Designing a small helical binder for a bacterial ThiS family protein

How do you hold on to a surface where oily side chains, charges and exposed backbone lie side by side? Nonpolar groups gain from being covered, while polar groups lose their water and need a partner in return. That is the problem at this site on a bacterial ThiS family protein, which is made mostly of strands and loops.

The target sequence: MSIEVEISPVFARYADNQVSVTVKGKTVGECLQDLVRQHPDLKKIILTREGKLQHSFDVFINGENAYPGEMEKPVRDGDKIHVVLLIHGG

The starting binder, of 92 residues: HLTPMEQFMILAAEAKKEGSADILIKFVGNQKTPKEVIRFGLLLIEFAKNNLLPGLSRKEQKETLFEYAKKIKDEKKRKIFERLVENAFKRR

This is the structural model for those sequences.
Amino acid sequence: MSIEVEISPVFARYADNQVSVTVKGKTVGECLQDLVRQHPDLKKIILTREGKLQHSFDVFINGENAYPGEMEKPVRDGDKIHVVLLIHGG
Amino acid sequence: HLTPMEQFMILAAEAKKEGSADILIKFVGNQKTPKEVIRFGLLLIEFAKNNLLPGLSRKEQKETLFEYAKKIKDEKKRKIFERLVENAFKRR
């Protein structure tokens, strides 16, 4: 039931300067939707208009990169989701 | 007195000034739990890619981060960090 989303200090200002937010959800996607509901300024930063993860971000679940298909990946109570800016190019 | 995140941010500013991740990798290696190693290891990688290693190719950044990993003396913690590096670069 209780999931922690760890937000990089790089963009924590869009979450009231919090680096960890408690969310609810059974998948990464549900957790991120709850996160942006709590902190609406994050929505355009981490999600596209279609509700997908912006390409410059990666999501890790307990240290494992959730790519590809991250939004559908299941999560369990006590899991830590890390949203990090790992710009992929070049 | 300072939280671990506050400590990390102070050290990150020093690392940027020095142009080196030495102080940050030592901080990661000093974390007591695997979860803390994961948290601050990912932040180090993010900072290195965006602030400390900006002129390097992905391969050079990856190799450089593996060299920093050698400074983590505890084998379990070092392997956690190495796995984070692999996962951070595996998409491309």
């Amino acid at each position: 039931m209780s999931i922690e989303v760890e937000i990089s200090p790089v963009f924590a200002r869009y979450a009231d300067n919090q680096v960890s937010v408690t969310v609810k959800g059974k998948t990464v996607g549900e957790c991120l939707q709850d996160l942006v509901r709590q902190h609406p300024d994050l929505k355009k930063i981490i999600l596209t208009r279609e509700g997908k993860l912006q390409h410059s971000f990666d999501v890790f679940i307990n240290g494992e990169n959730a790519y590809p298909g991250e939004m559908e990946k299941p999560v369990r109570d006590g899991d830590k989701i890390h949203v990090v800016l790992l710009i992929h190019g070049g | 007195h300072l939280t671990p995140m506050e400590q990390f941010m102070i050290l990150a500013a020093e690392a940027k000034k020095e142009g080196s991740a030495d102080i940050l990798i030592k901080f990661v290696g000093n974390q007591k739990t695997p979860k803390e190693v994961i948290r601050f290891g990912l932040l180090l990688i993010e900072f290195a890619k965006n602030n400390l290693l900006p002129g390097l190719s992905r391969k050079e950044q990856k190799e450089t981060l593996f060299e920093y990993a050698k400074k983590i003396k505890d084998e379990k913690k070092r392997k956690i960090f190495e796995r984070l590096v692999e996962n951070a670069f595996k998409r491309r």

Nobody has measured binding here, and every structure and effect comes from a model that predicts structures. The binder meets the target mainly through helices 1, 3 and 5 and its tail. Each new design is made from, and compared with, the best so far, which we call the working design.

Design 1. We begin with N87D. In helix 5, the binder's N87 lies against the target's F60 and N65, and its backbone hydrogen-bonds to N65. Predicted affinity is far lower, and the model finds no reliable placement for the binder. Aspartate is nearly the same shape as asparagine, so the likely trouble is a negative charge beside an aromatic ring and near the target's E64.

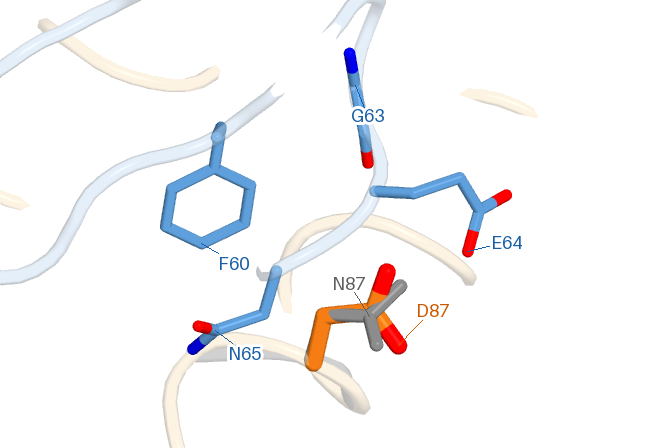
N87D overlaid on the earlier pose near F60, G63, E64 and N65, with the old side chain gray, the new one orange and target residues blue. Dashes in these pictures mark polar contacts in a single prediction; the discussion ignores those that don't recur across predictions.

Design 2. R39K changes a helix 3 arginine that forms a salt bridge with the target's E6 and rests against its H82. This design comes out far behind in the prediction, with no trustworthy complex. Lysine keeps the charge, which suggests that arginine's reach and its flat, hydrogen-bonding tip matter too.

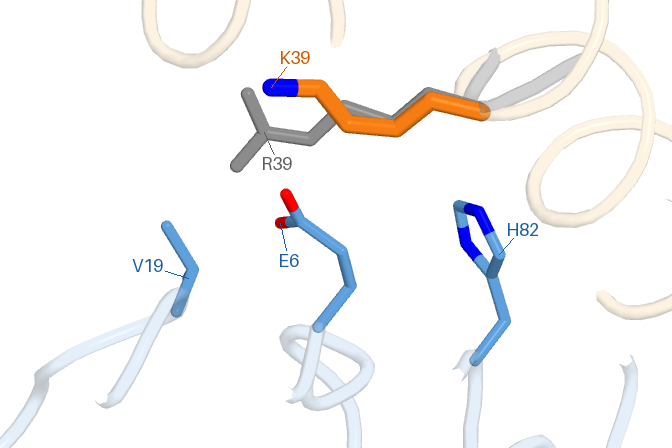
R39K overlaid on the earlier pose, with the target's E6, V19 and H82.

Design 3. Now take L42M, where the helix 3 leucine sits against the target's F60 and H82. We expect a much weaker binder, and its position on the target becomes uncertain. Both side chains are hydrophobic, but branched leucine may fit these rings better than slender, flexible methionine.

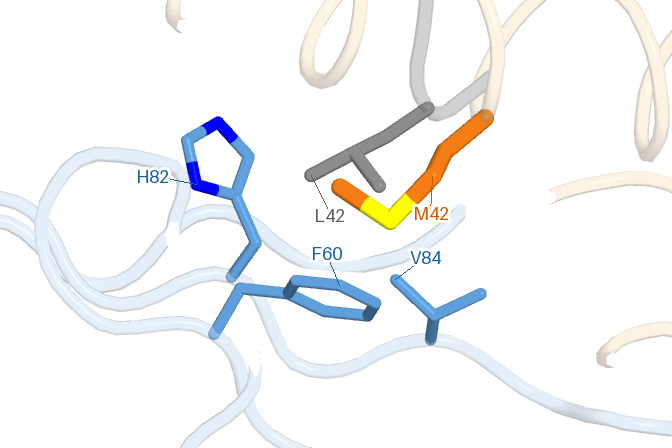
L42M with the target's F60, H82 and V84.

Design 4. In helix 1, M9S replaces a methionine that touches the target's P9. The prediction puts it far behind and cannot dock it with confidence. Serine is short and polar, so it probably leaves the proline ring uncovered, and it may also loosen the helix.

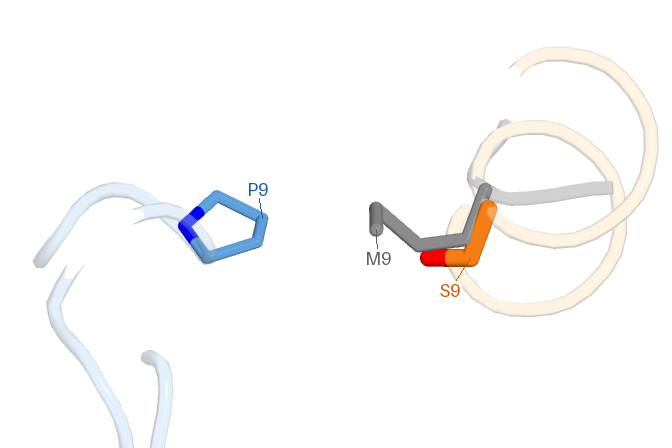
M9S overlaid on the earlier pose, beside the target's P9.

Design 5. Consider E46V+A88V. The binder's E46, in helix 3, hydrogen-bonds to the target's S8 and L85 backbone and lies against V10 and L85, while A88 in helix 5 only grazes the target's D58, F60 and L86. The pair gives a much lower predicted affinity. V46 now meets the target's V84, and V88 meets F60 and L86, but the glutamate's hydrogen bonds are gone. The binder's M5, I38 and L43 lose contacts as well, and R39 comes near the target's like-charged K80. The new nonpolar contacts may not make up for a lost polar anchor, though we cannot divide the blame between the mutations.

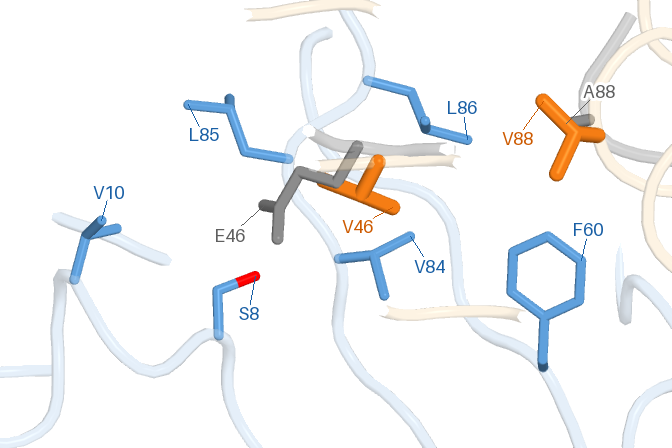
E46V+A88V with the target's S8, V10, F60, V84, L85 and L86.

Design 6. R39Y returns to the arginine that pairs with the target's E6 and touches H82. It is expected to be a far weaker binder, and no dependable pose emerges. Tyrosine offers a flat group without the charge, where lysine offered the charge without the flat group. The position seems to need both.

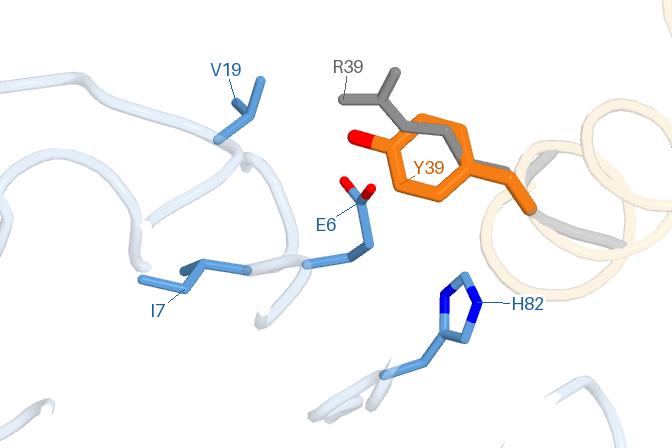
R39Y overlaid on the earlier pose, with the target's E6, I7, V19 and H82.

Design 7. With I38T we alter a helix 3 isoleucine that rests on the target's G63 and H82. Predicted affinity falls sharply, and the model is unsure where the binder belongs. Glycine leaves the target's backbone open to close packing, and the smaller, more polar threonine probably covers it poorly.

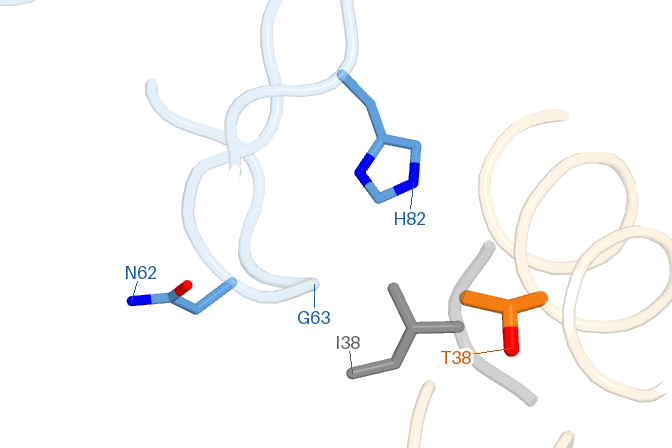
I38T with the target's N62, G63 and H82.

Design 8. L43G removes a helix 3 side chain that contacts the target's S8 and P9. The prediction comes out about level. G43 makes no lasting contact with the target, so the leucine's contribution appears dispensable, perhaps because the binder's M5 and M9 also cover P9. The working design keeps L43.

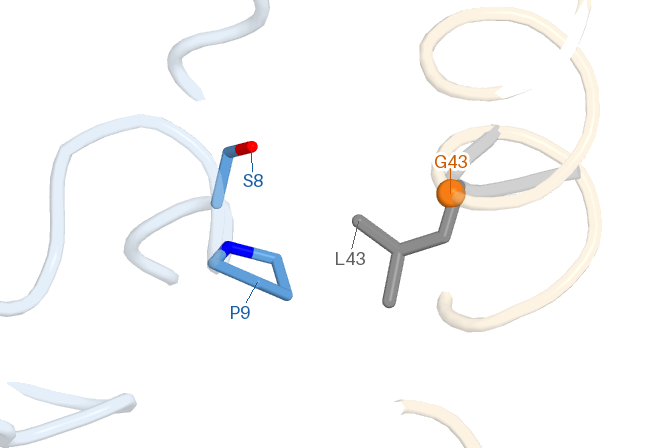
L43G with the target's S8 and P9.

Design 9. N87Q lengthens the helix 5 asparagine that lies against the target's F60 and N65. This one comes out ahead in the prediction. Q87 retains the asparagine's contacts and adds a hydrogen bond to the backbone of N65, although the binder's R39 loses touch with the target's H82. The extra methylene probably brings a neutral amide within reach of that backbone, without aspartate's charge. N87Q enters the working design.

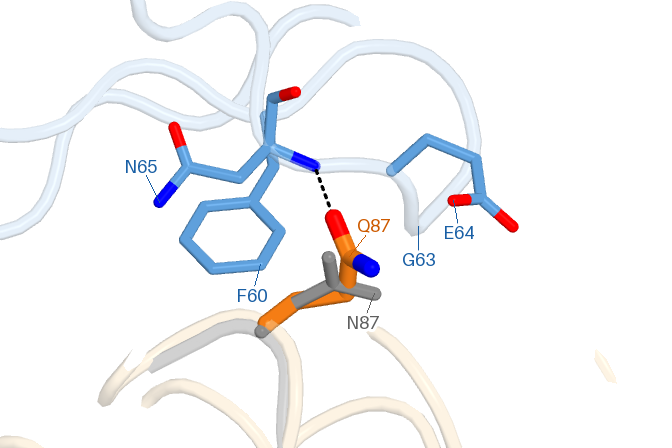
N87Q with the target's F60, G63, E64 and N65.

Design 10. N30E puts a charge in helix 2, where the asparagine has no consistent contact with the target. Predicted affinity is essentially unchanged. E30 also stays clear of the target, which probably explains the tolerance. The binder's K90 picks up a contact with the target's N65, to no evident benefit, and the mutation is not kept.

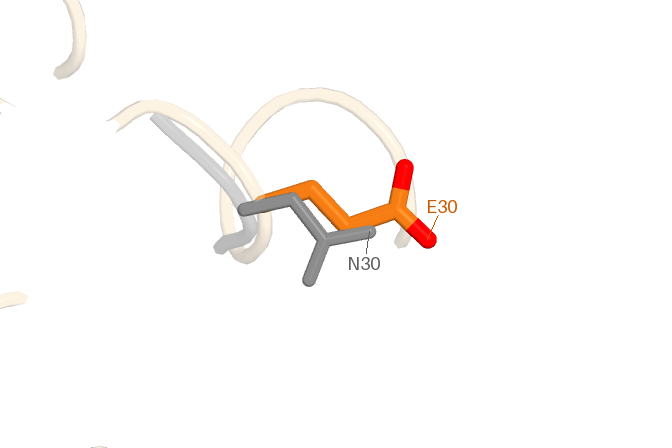
N30E, with no target residue close enough to draw.

Design 11. Next is I38H, at the isoleucine that in the working design rests on the target's G63. The design lands far behind in the prediction, without a credible bound pose. Histidine and threonine differ in size and shape, but both add polarity, so this spot seems to prefer an aliphatic side chain.

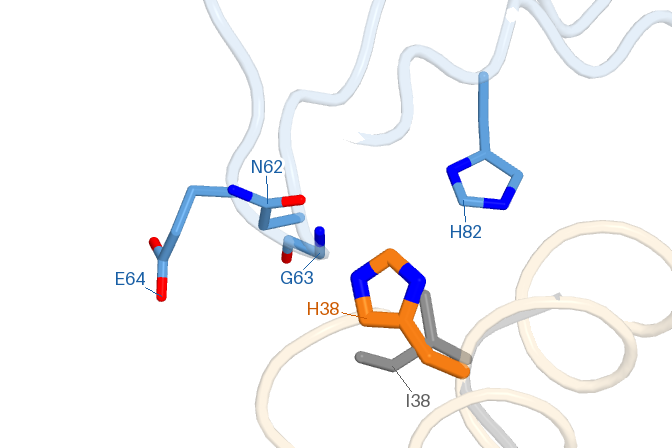
I38H overlaid on the earlier pose, with the target's N62, G63, E64 and H82.

Design 12. Y68W enlarges an aromatic residue in helix 4 that makes no regular contact with the target. Here predicted affinity is higher. W68 does not engage the target either, but the binder's R39 regains the target's H82 and hydrogen-bonds to the backbone of V19. The larger ring may adjust how the helices sit together, though the contacts do not show how. We carry Y68W forward.

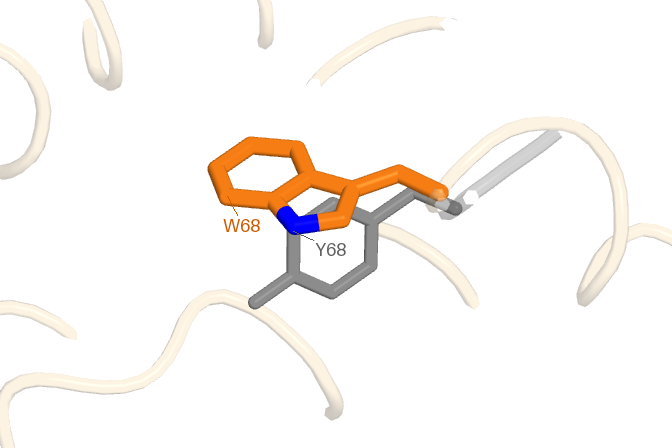
Y68W, with no target residue near enough to be shown.

Design 13. In N50L+R92P, the helix 3 asparagine starts out hydrogen-bonded to the target's L85 backbone and touching I87, while the terminal arginine just brushes the target's H55. The result is expected to be a stronger binder. L50 gives up the hydrogen bond and nestles against V10, L85 and I87. P92 meets the target's Y67, and the binder's K90 gains packing and a hydrogen bond to the backbone at the target's N65. Leucine plausibly suits that oily patch, and proline may steady the tail, but neither is tested alone. Both join the working design.

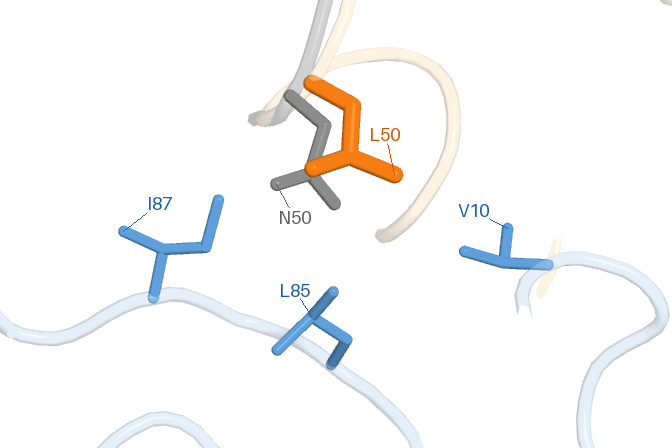
N50L with the target's V10, L85 and I87.

Design 14. M9Y+Q87Y places tyrosines where the binder's methionine covers the target's P9 and its glutamine touches F60 and hydrogen-bonds to N65. Predicted affinity is much lower, and the model cannot settle on a complex. A rigid ring could crowd either site, and Y87 lacks glutamine's amide. Either mutation, or both, could be responsible.

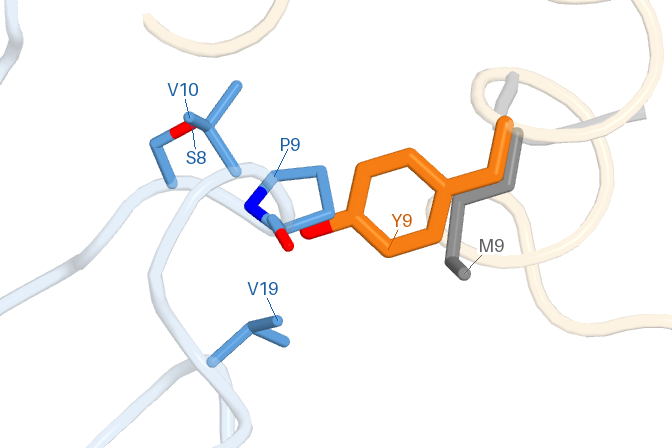
M9Y overlaid on the earlier pose, with the target's S8, P9, V10 and V19.

Design 15. L84V shortens a helix 5 leucine that lies on the target's G63. It comes out behind in the prediction. V84 no longer holds a contact with the target, and the binder's R39 loses its hydrogen bond to the target's V19 backbone. Valine is probably too short to reach the glycine, and it is also less suited to a helix.

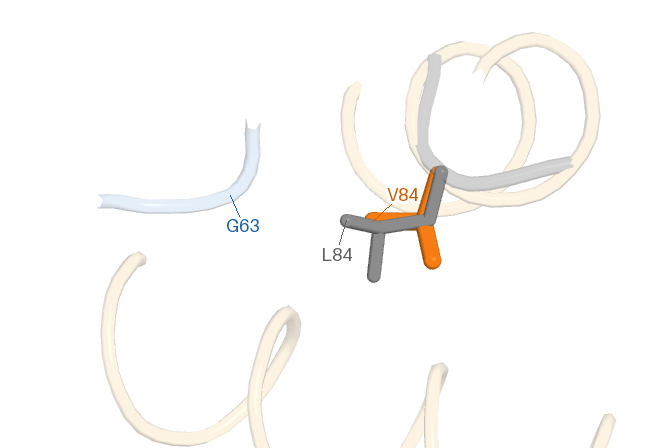
L84V beside the target's G63.

Design 16. L50Y+R83K changes the leucine on the target's V10, L85 and I87, and the helix 5 arginine that forms a salt bridge with the target's E64. The model predicts a much weaker binder. K83 preserves the salt bridge, whereas Y50 only skims I87. Elsewhere, the binder's R39 loses its hydrogen bond to the target's V19, E46 loses packing with V10, and K90 with Y67. A poor fit for tyrosine is the more visible explanation, but we cannot rule out a cost from lysine.

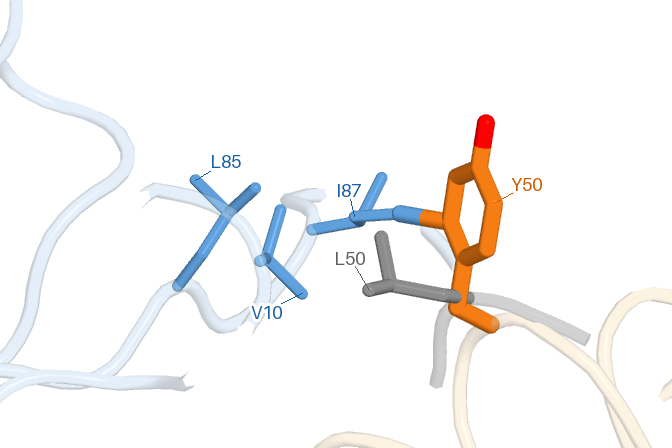
L50Y with the target's V10, L85 and I87.

The best design overall is design 13, which carries N50L+Y68W+N87Q+R92P. It comes out far ahead of the start in the prediction, with a confidently modelled interface.

Its sequence: HLTPMEQFMILAAEAKKEGSADILIKFVGNQKTPKEVIRFGLLLIEFAKLNLLPGLSRKEQKETLFEWAKKIKDEKKRKIFERLVEQAFKRP

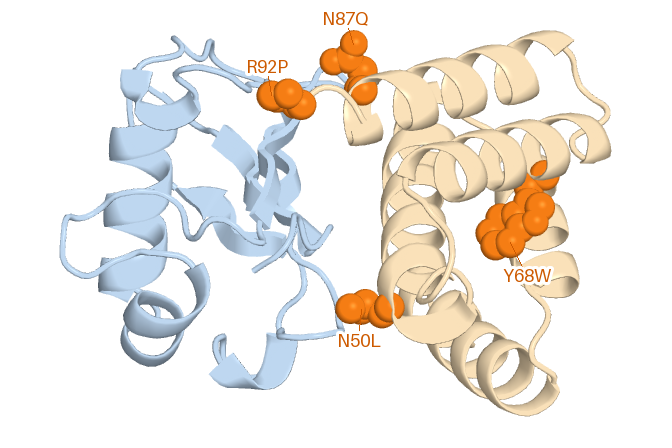
The whole final complex, with the target pale blue, the binder pale orange and side chains that differ from the start as orange spheres.

So what does this target want? The predictions favor well-fitted hydrophobic side chains on the binder: M9 on the target's P9, I38 and L84 on G63, and L42 against F60 and H82. L50 over the target's V10, L85 and I87 fits that pattern, although its evidence comes from paired mutations.

Among the polar positions, they favor arginine at binder position 39, facing the target's E6, and glutamine at 87, reaching the backbone of N65. With less certainty, they support keeping E46 for the target's S8 and L85 backbone. The final model also pairs the binder's R83 with the target's E64, and R91 with D58 and E70, though these bridges are never tested alone. Away from the interface, tryptophan is favored at 68, while 30 and 43 tolerate the changes tried.

The predictions argue against polar replacements at 9 and 38, a negative charge at 87 and, tentatively, tyrosine at 9, 50 or 87. They also caution against seemingly mild swaps, such as lysine at 39, methionine at 42 and valine at 84, where keeping the chemical class does not preserve the predicted affinity.